Minibinder design against a Pseudomonas inclusion body protein

A leucine on a loop, with an isoleucine nearby, marked out the site on this Pseudomonas inclusion body protein. Around it lay strands carrying both hydrophobic and charged side chains. The binder was a 63-residue minibinder built on β-strands.

Target sequence: MSTDTSAPDTAVAHLLLIVDAESLLARYPQPSPAADTPTAIEPGFIFTLGGVHQPQAGDEAWNLRASIGQAFHLRGRTIALRAEHSVLIYRIALTGNDVLSPPELQVKPAQNIPTLDLENLDQPIAGTADDHFWRFTHLTPGVETFGISFMLVDTECQVLGYFQREIEVTVTEAGAP

Starting binder: SIKKYPKVFKKIYPDEDGGLYVAQEEYEDDDGKIVAVMIALVNGVWYEAILDDGKITIKEIDL

All structures and outcomes here were computed by a model, and none was tested experimentally. Each candidate was compared with the parent, the best design up to that point. Edited residues belong to the binder, and the residues they contact belong to the target.

The first candidate combined Pro6 to Leu, Val8 to Ala, Ile12 to Val and Ile56 to Val, and was predicted to weaken binding greatly. The original residues had met target Leu118, Ala83, Arg75 and Phe47, respectively, among others. The candidate could not be placed reliably, and no single edit could be blamed.

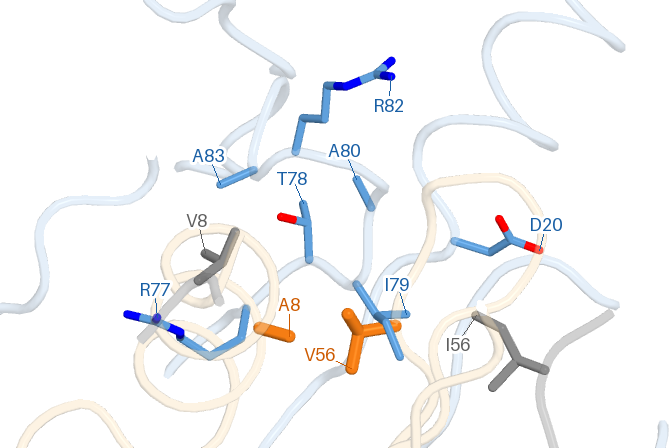
Ile56 to Val and Val8 to Ala on the parent's pose near target Asp20, Ile79 and Ala83, with old side chains gray, new ones orange and target residues blue. Only one of the repeated predictions is pictured each time, with dashes for its possible hydrogen bonds; some don't hold up in repeat predictions, and the text doesn't count them.

Ile56 to Gln, on the sixth strand, was inferior by the score. Isoleucine had rested against target Asp20, Phe47 and Ile79. Glutamine kept Phe47 and hydrogen-bonded to the Gly44 backbone, but the pose moved. A polar amide probably suited this largely hydrophobic patch poorly.

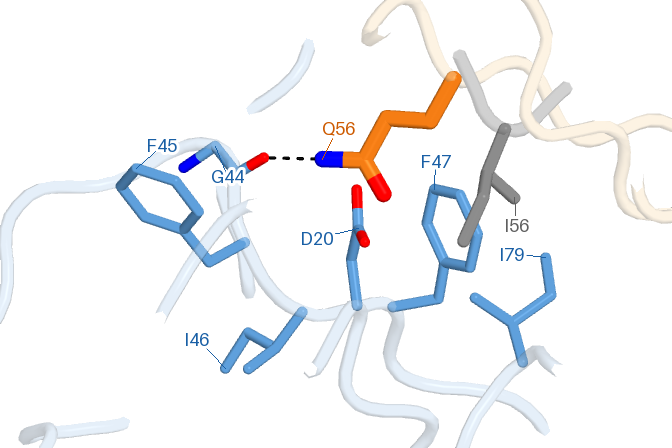
Ile56 to Gln near target Gly44, Phe47 and Ile79.

Gln24 to Asn, on the third strand, was predicted to be harmless. Glutamine had touched target Ile79 and hydrogen-bonded to the Ala80 backbone. The shorter amide bonded to the Thr78 backbone instead, apparently an even trade. The parent was kept.

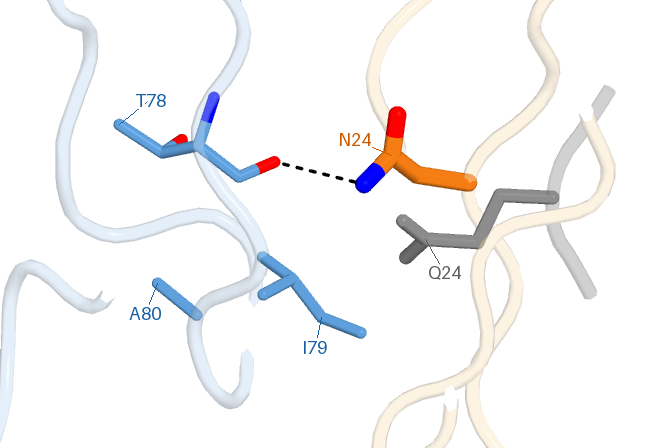
Gln24 to Asn beside target Thr78, Ile79 and Ala80.

Ala36 to Glu with Ala40 to Glu was predicted to diminish binding sharply. On the fourth strand, Ala36 had grazed target Ile79 and Leu81, and Ala40 had grazed Leu16. No dependable pose emerged, plausibly because larger, charged groups now faced hydrophobic surface.

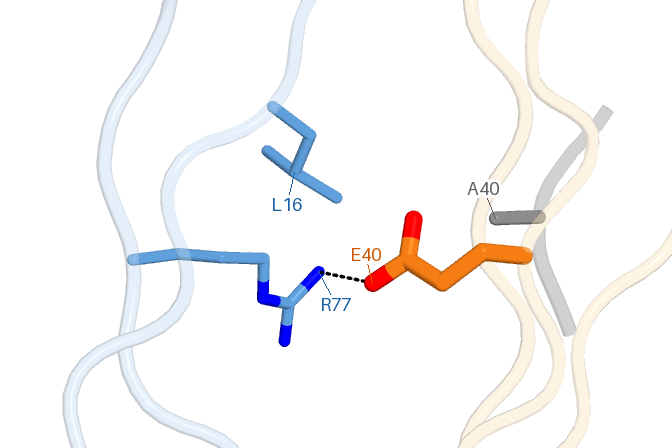
Ala40 to Glu near target Leu16 and Arg77.

Lys10 to Glu made little difference to the score. This loop lysine had only brushed target Ala83, His85 and Ser86. Glutamate lay against Arg77, a reasonable pairing of charges, but it was not carried forward.

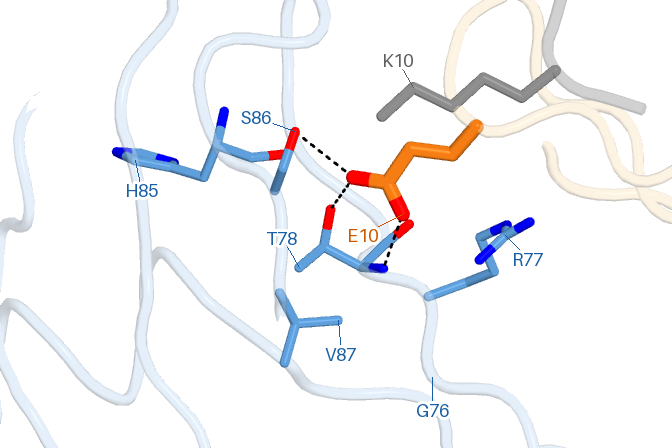
Lys10 to Glu near target Arg77 and His85, with the old binder laid onto the new pose.

Leu51 to Val together with Gly54 to Thr was predicted to be harmful. On the fifth strand, valine kept target Ile79 and Leu81 but lost Ala80. In the next loop, threonine lacked glycine's backbone hydrogen bond to Ser23. Either loss could have been responsible.

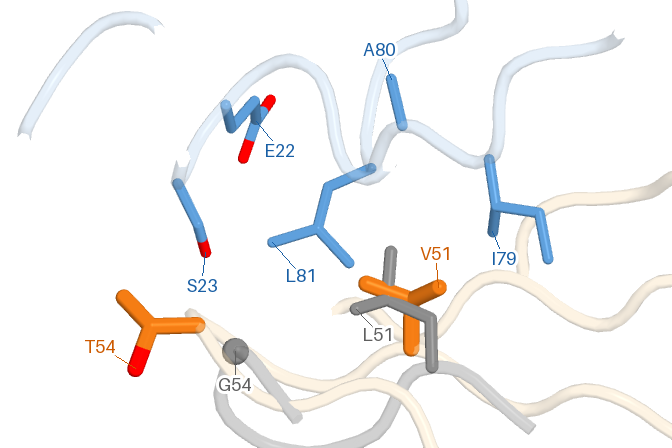
Leu51 to Val and Gly54 to Thr near target Ser23, Ala80 and Leu81.

Val42 to Leu left predicted binding about level. The longer fourth-strand side chain kept target Leu16 and Leu49 and exchanged His14 for Gly50. Either aliphatic residue seemed to fit, and valine stayed.

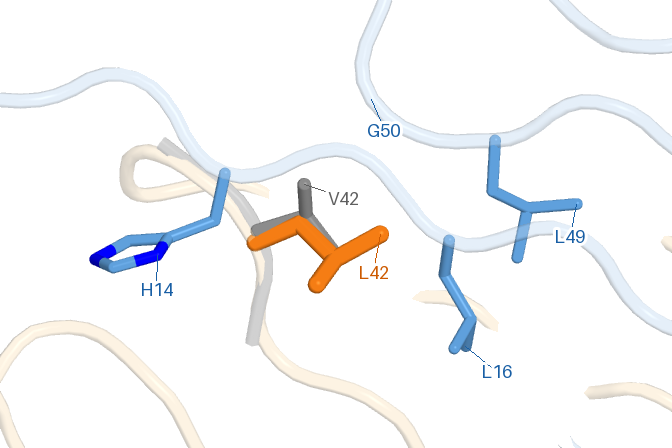
Val42 to Leu among target His14, Leu16, Leu49 and Gly50.

Gly19 to Lys with Met38 to Ile was also predicted to be harmless. The loop lysine, like glycine, hardly reached the target. Isoleucine held target Ile79 but lost Ile18, perhaps offset by binder Val42 gaining Gly50. Neither edit was kept.

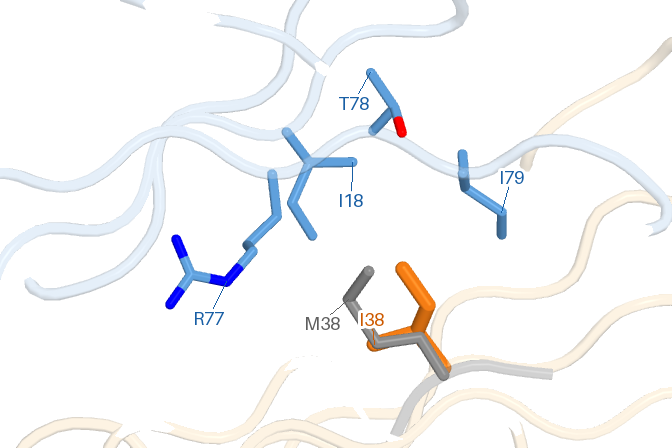
Met38 to Ile near target Ile18 and Ile79.

Ile56 to Val, this time alone, was predicted to strengthen binding and became the parent. Valine met the same target residues, Asp20, Phe47 and Ile79, so the contacts did not explain the gain. Unlike glutamine it kept the position hydrophobic, and its smaller size may have eased the fit.

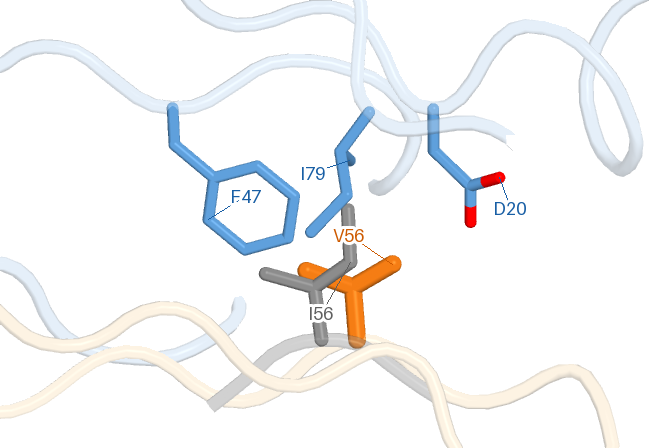
Ile56 to Val against target Asp20, Phe47 and Ile79.

Tyr13 to Phe, on the second strand, scored about the same as the parent and was set aside. Without its hydroxyl, the ring traded target Ile113 for Arg75. Binder Gln24 gained a hydrogen bond to the Thr78 backbone, while binder Val42 swapped Leu16 for Gly50.

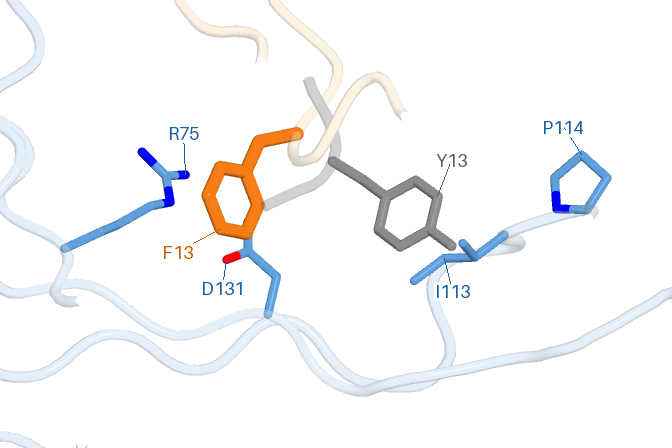
Tyr13 to Phe near target Arg75 and Ile113.

Lys3 to Leu, Phe9 to Leu, Asp15 to Ser and Glu26 to Gln were together predicted to boost binding, and all were carried forward. Loop positions 3 and 9 had no lasting target contact before or after, and position 15 remained marginal. On the third strand, Gln26 kept target Leu81 but lost glutamate's contact and backbone hydrogen bond with Arg82. Elsewhere, binder Asp17 gained a hydrogen bond to His14, Gln24 settled against Ile79 and Ala36 against Leu81, while binder Ile12 and Val56 lost Arg77 and Ile79, respectively. This rearrangement may have helped, but no edit was isolated.

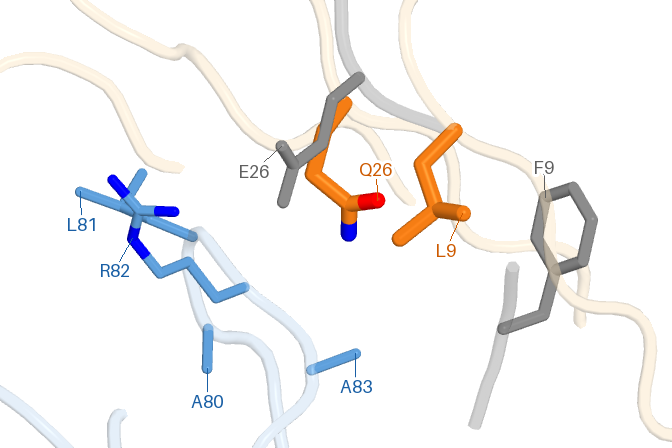
Glu26 to Gln and Phe9 to Leu, with target Leu81, Arg82 and Ala83.

Leu20 to Tyr with Ile50 to Val left the score essentially unchanged. On the third strand, tyrosine kept target His14 and Arg75 and added Leu16, so there appeared to be room for a ring. Position 50 skimmed Ile79 either way. The parent stood.

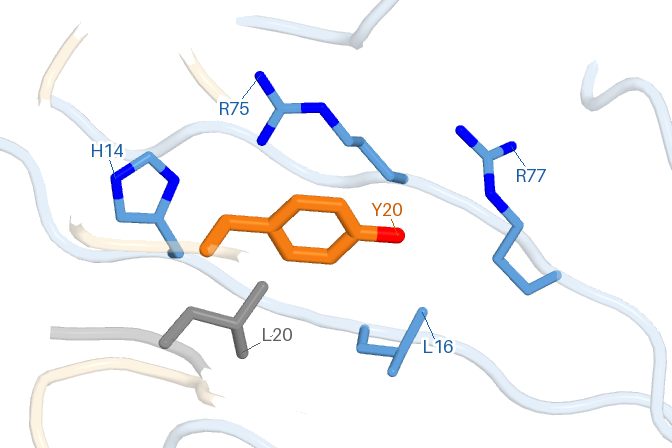
Leu20 to Tyr near target His14, Leu16 and Arg75.

A candidate with Asp17 to Gln, Leu20 to His, Ile34 to Tyr and Ile50 to Arg was far inferior by the score. Gln17 lost the hydrogen bond to target His14, and His20 kept only Arg75. Tyr34 scarcely met Leu81, where isoleucine had covered Leu81 and Arg82, and Arg50 stayed peripheral. Binder Glu16 also lost its salt bridge to Lys108. The losses probably added up.

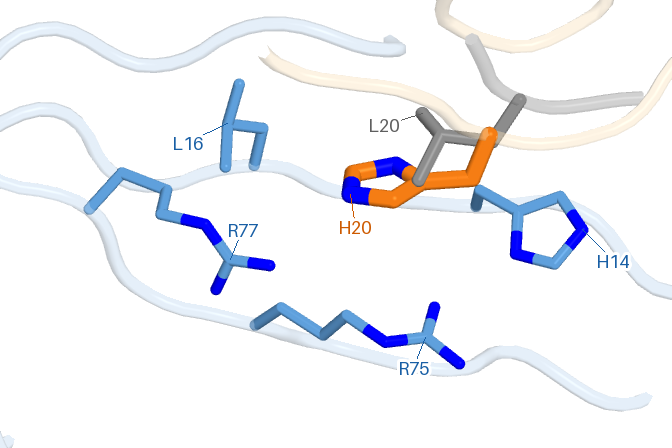
Leu20 to His near target His14 and Arg75, with the old binder laid onto the new pose.

Tyr13 to Phe paired with Ile34 to Leu was predicted to be helpful and gave a new parent. Both rings at position 13 lay against target Arg77. On the fourth strand, Leu34 kept Leu81 and let go of Arg82. Phe13 alone had been neutral on an earlier parent, which hinted at a role for the leucine, but no added contact explained the gain.

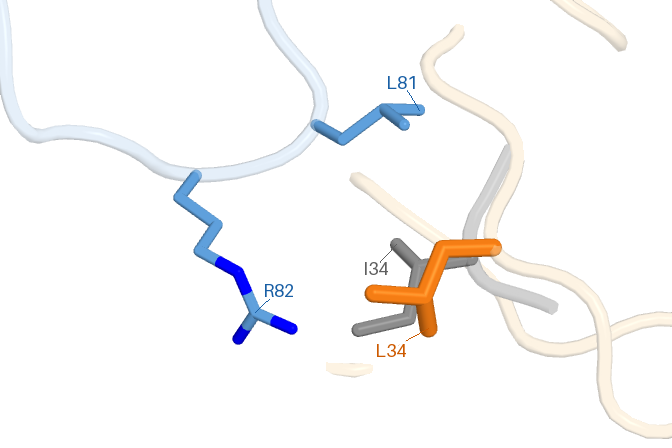
Ile34 to Leu beside target Leu81 and Arg82.

Gln26 to Tyr, Asn43 to Tyr, Tyr47 to Arg and Ile58 to Trp were predicted to weaken binding severely. Gln26 and the loop residue Asn43 had hydrogen-bonded to the backbones of target Leu81 and His14, while Tyr47 had covered Leu49 and Ile58 had covered Phe47. The model found no trustworthy pose, possibly because bulky rings and a charge disrupted these close fits.

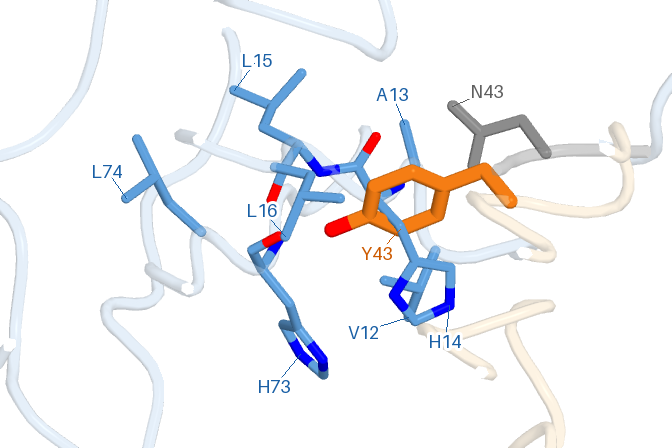
Asn43 to Tyr on the parent's pose near target Ala13 and His14.

The combination of Leu20 to Met, Ala36 to Ile, Val42 to Glu and Asn43 to Glu was predicted to be very harmful. Leu20, Val42 and Asn43 had all touched target His14, and Ala36 had sat against Leu81. The binder's placement became uncertain. Adjacent negative charges near target Leu49 were one plausible cause.

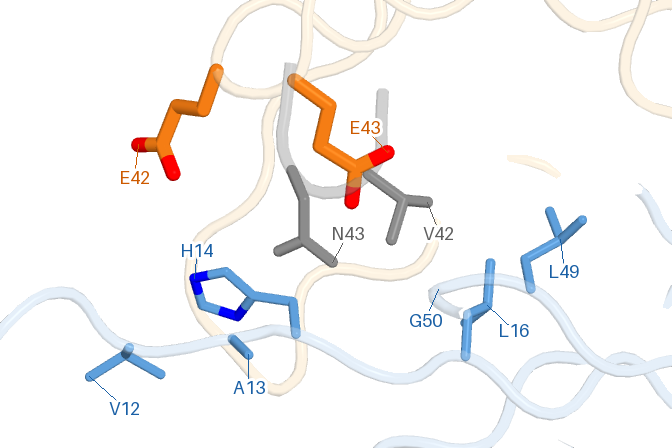
Asn43 to Glu and Val42 to Glu on the parent's pose near target His14, Leu16 and Leu49.

Glu16 to Phe, Met38 to Gly, Leu51 to Ile and Ile58 to Met scored far below the parent. Phenylalanine could not form the salt bridge to target Lys108, and glycine had no side chain to cover Ile18 and Ile79. The other edits reshaped residues that had faced Ile79 to Leu81 and Phe47. Without a reliable pose, the causes could not be separated.

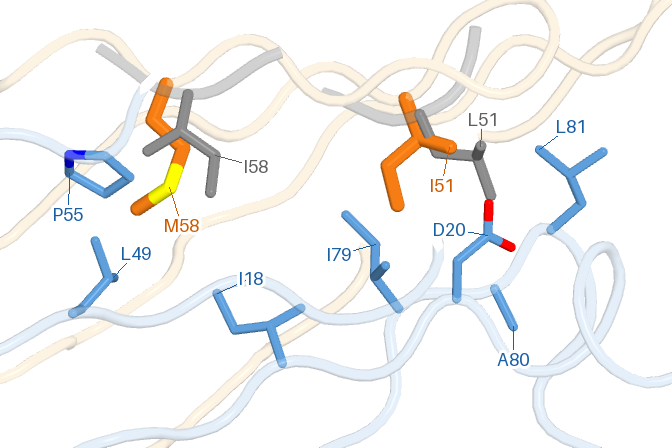
Leu51 to Ile and Ile58 to Met on the parent's pose near target Leu49, Ile79 and Leu81.

Phe13 to Tyr, Ala40 to Gly, Val42 to Leu and Tyr47 to Leu were predicted to diminish binding greatly. Tyr13 lost target Arg77, and Gly40 lost alanine's light touch on Leu16 and Leu49. Both leucines kept Leu49 and added neighbors, but binder Val22 lost Leu16 and Gln24 lost its bond to Thr78. Since Leu42 and Tyr13 had been tolerated earlier, suspicion fell on positions 40 and 47, though neither was tested alone.

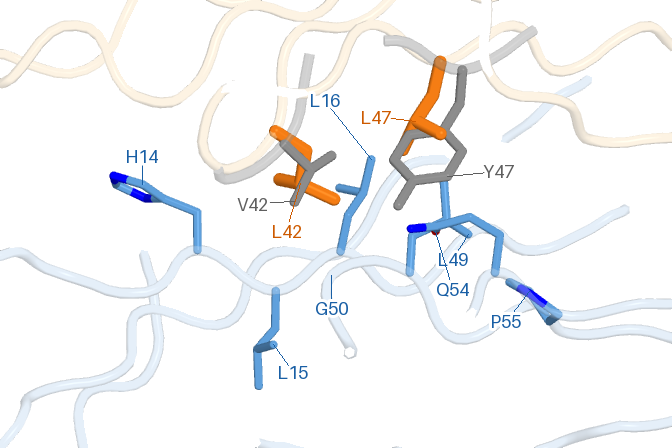
Val42 to Leu and Tyr47 to Leu near target Leu16, Leu49 and Gln54.

The best design carried Lys3 to Leu, Phe9 to Leu, Tyr13 to Phe, Asp15 to Ser, Glu26 to Gln, Ile34 to Leu and Ile56 to Val. It was far superior to the start by the score, with a confidently modelled interface.

Final binder: SILKYPKVLKKIFPSEDGGLYVAQEQYEDDDGKLVAVMIALVNGVWYEAILDDGKVTIKEIDL

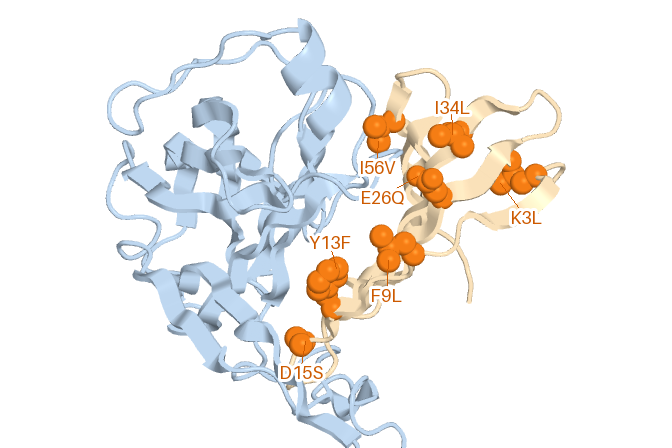
The final complex, with the target pale blue, the binder pale orange and the changed side chains as orange spheres.

The predictions favored hydrophobic cover across the site. Binder Leu34, Ala36, Met38 and Leu51 covered target Ile79 and Leu81, while Val22, Val42 and Tyr47 covered Leu16 and Leu49. Binder Val56 and Ile58 met target Phe47, and position 56 gave the clearest single lesson, with valine ahead of isoleucine and glutamine behind. Binder Leu20 and Phe13 lay along target Arg75 and Arg77.

The favored polar contacts were amides at binder positions 24, 26 and 43 bonding to the target backbone, and acids at 16 and 17 meeting target Lys108 and His14. On the weaker evidence of combined edits, the predictions argued against charges at binder positions 36, 40, 42 and 47, bulky rings at 26, 34, 43 and 58, and glycine at 38 or 40.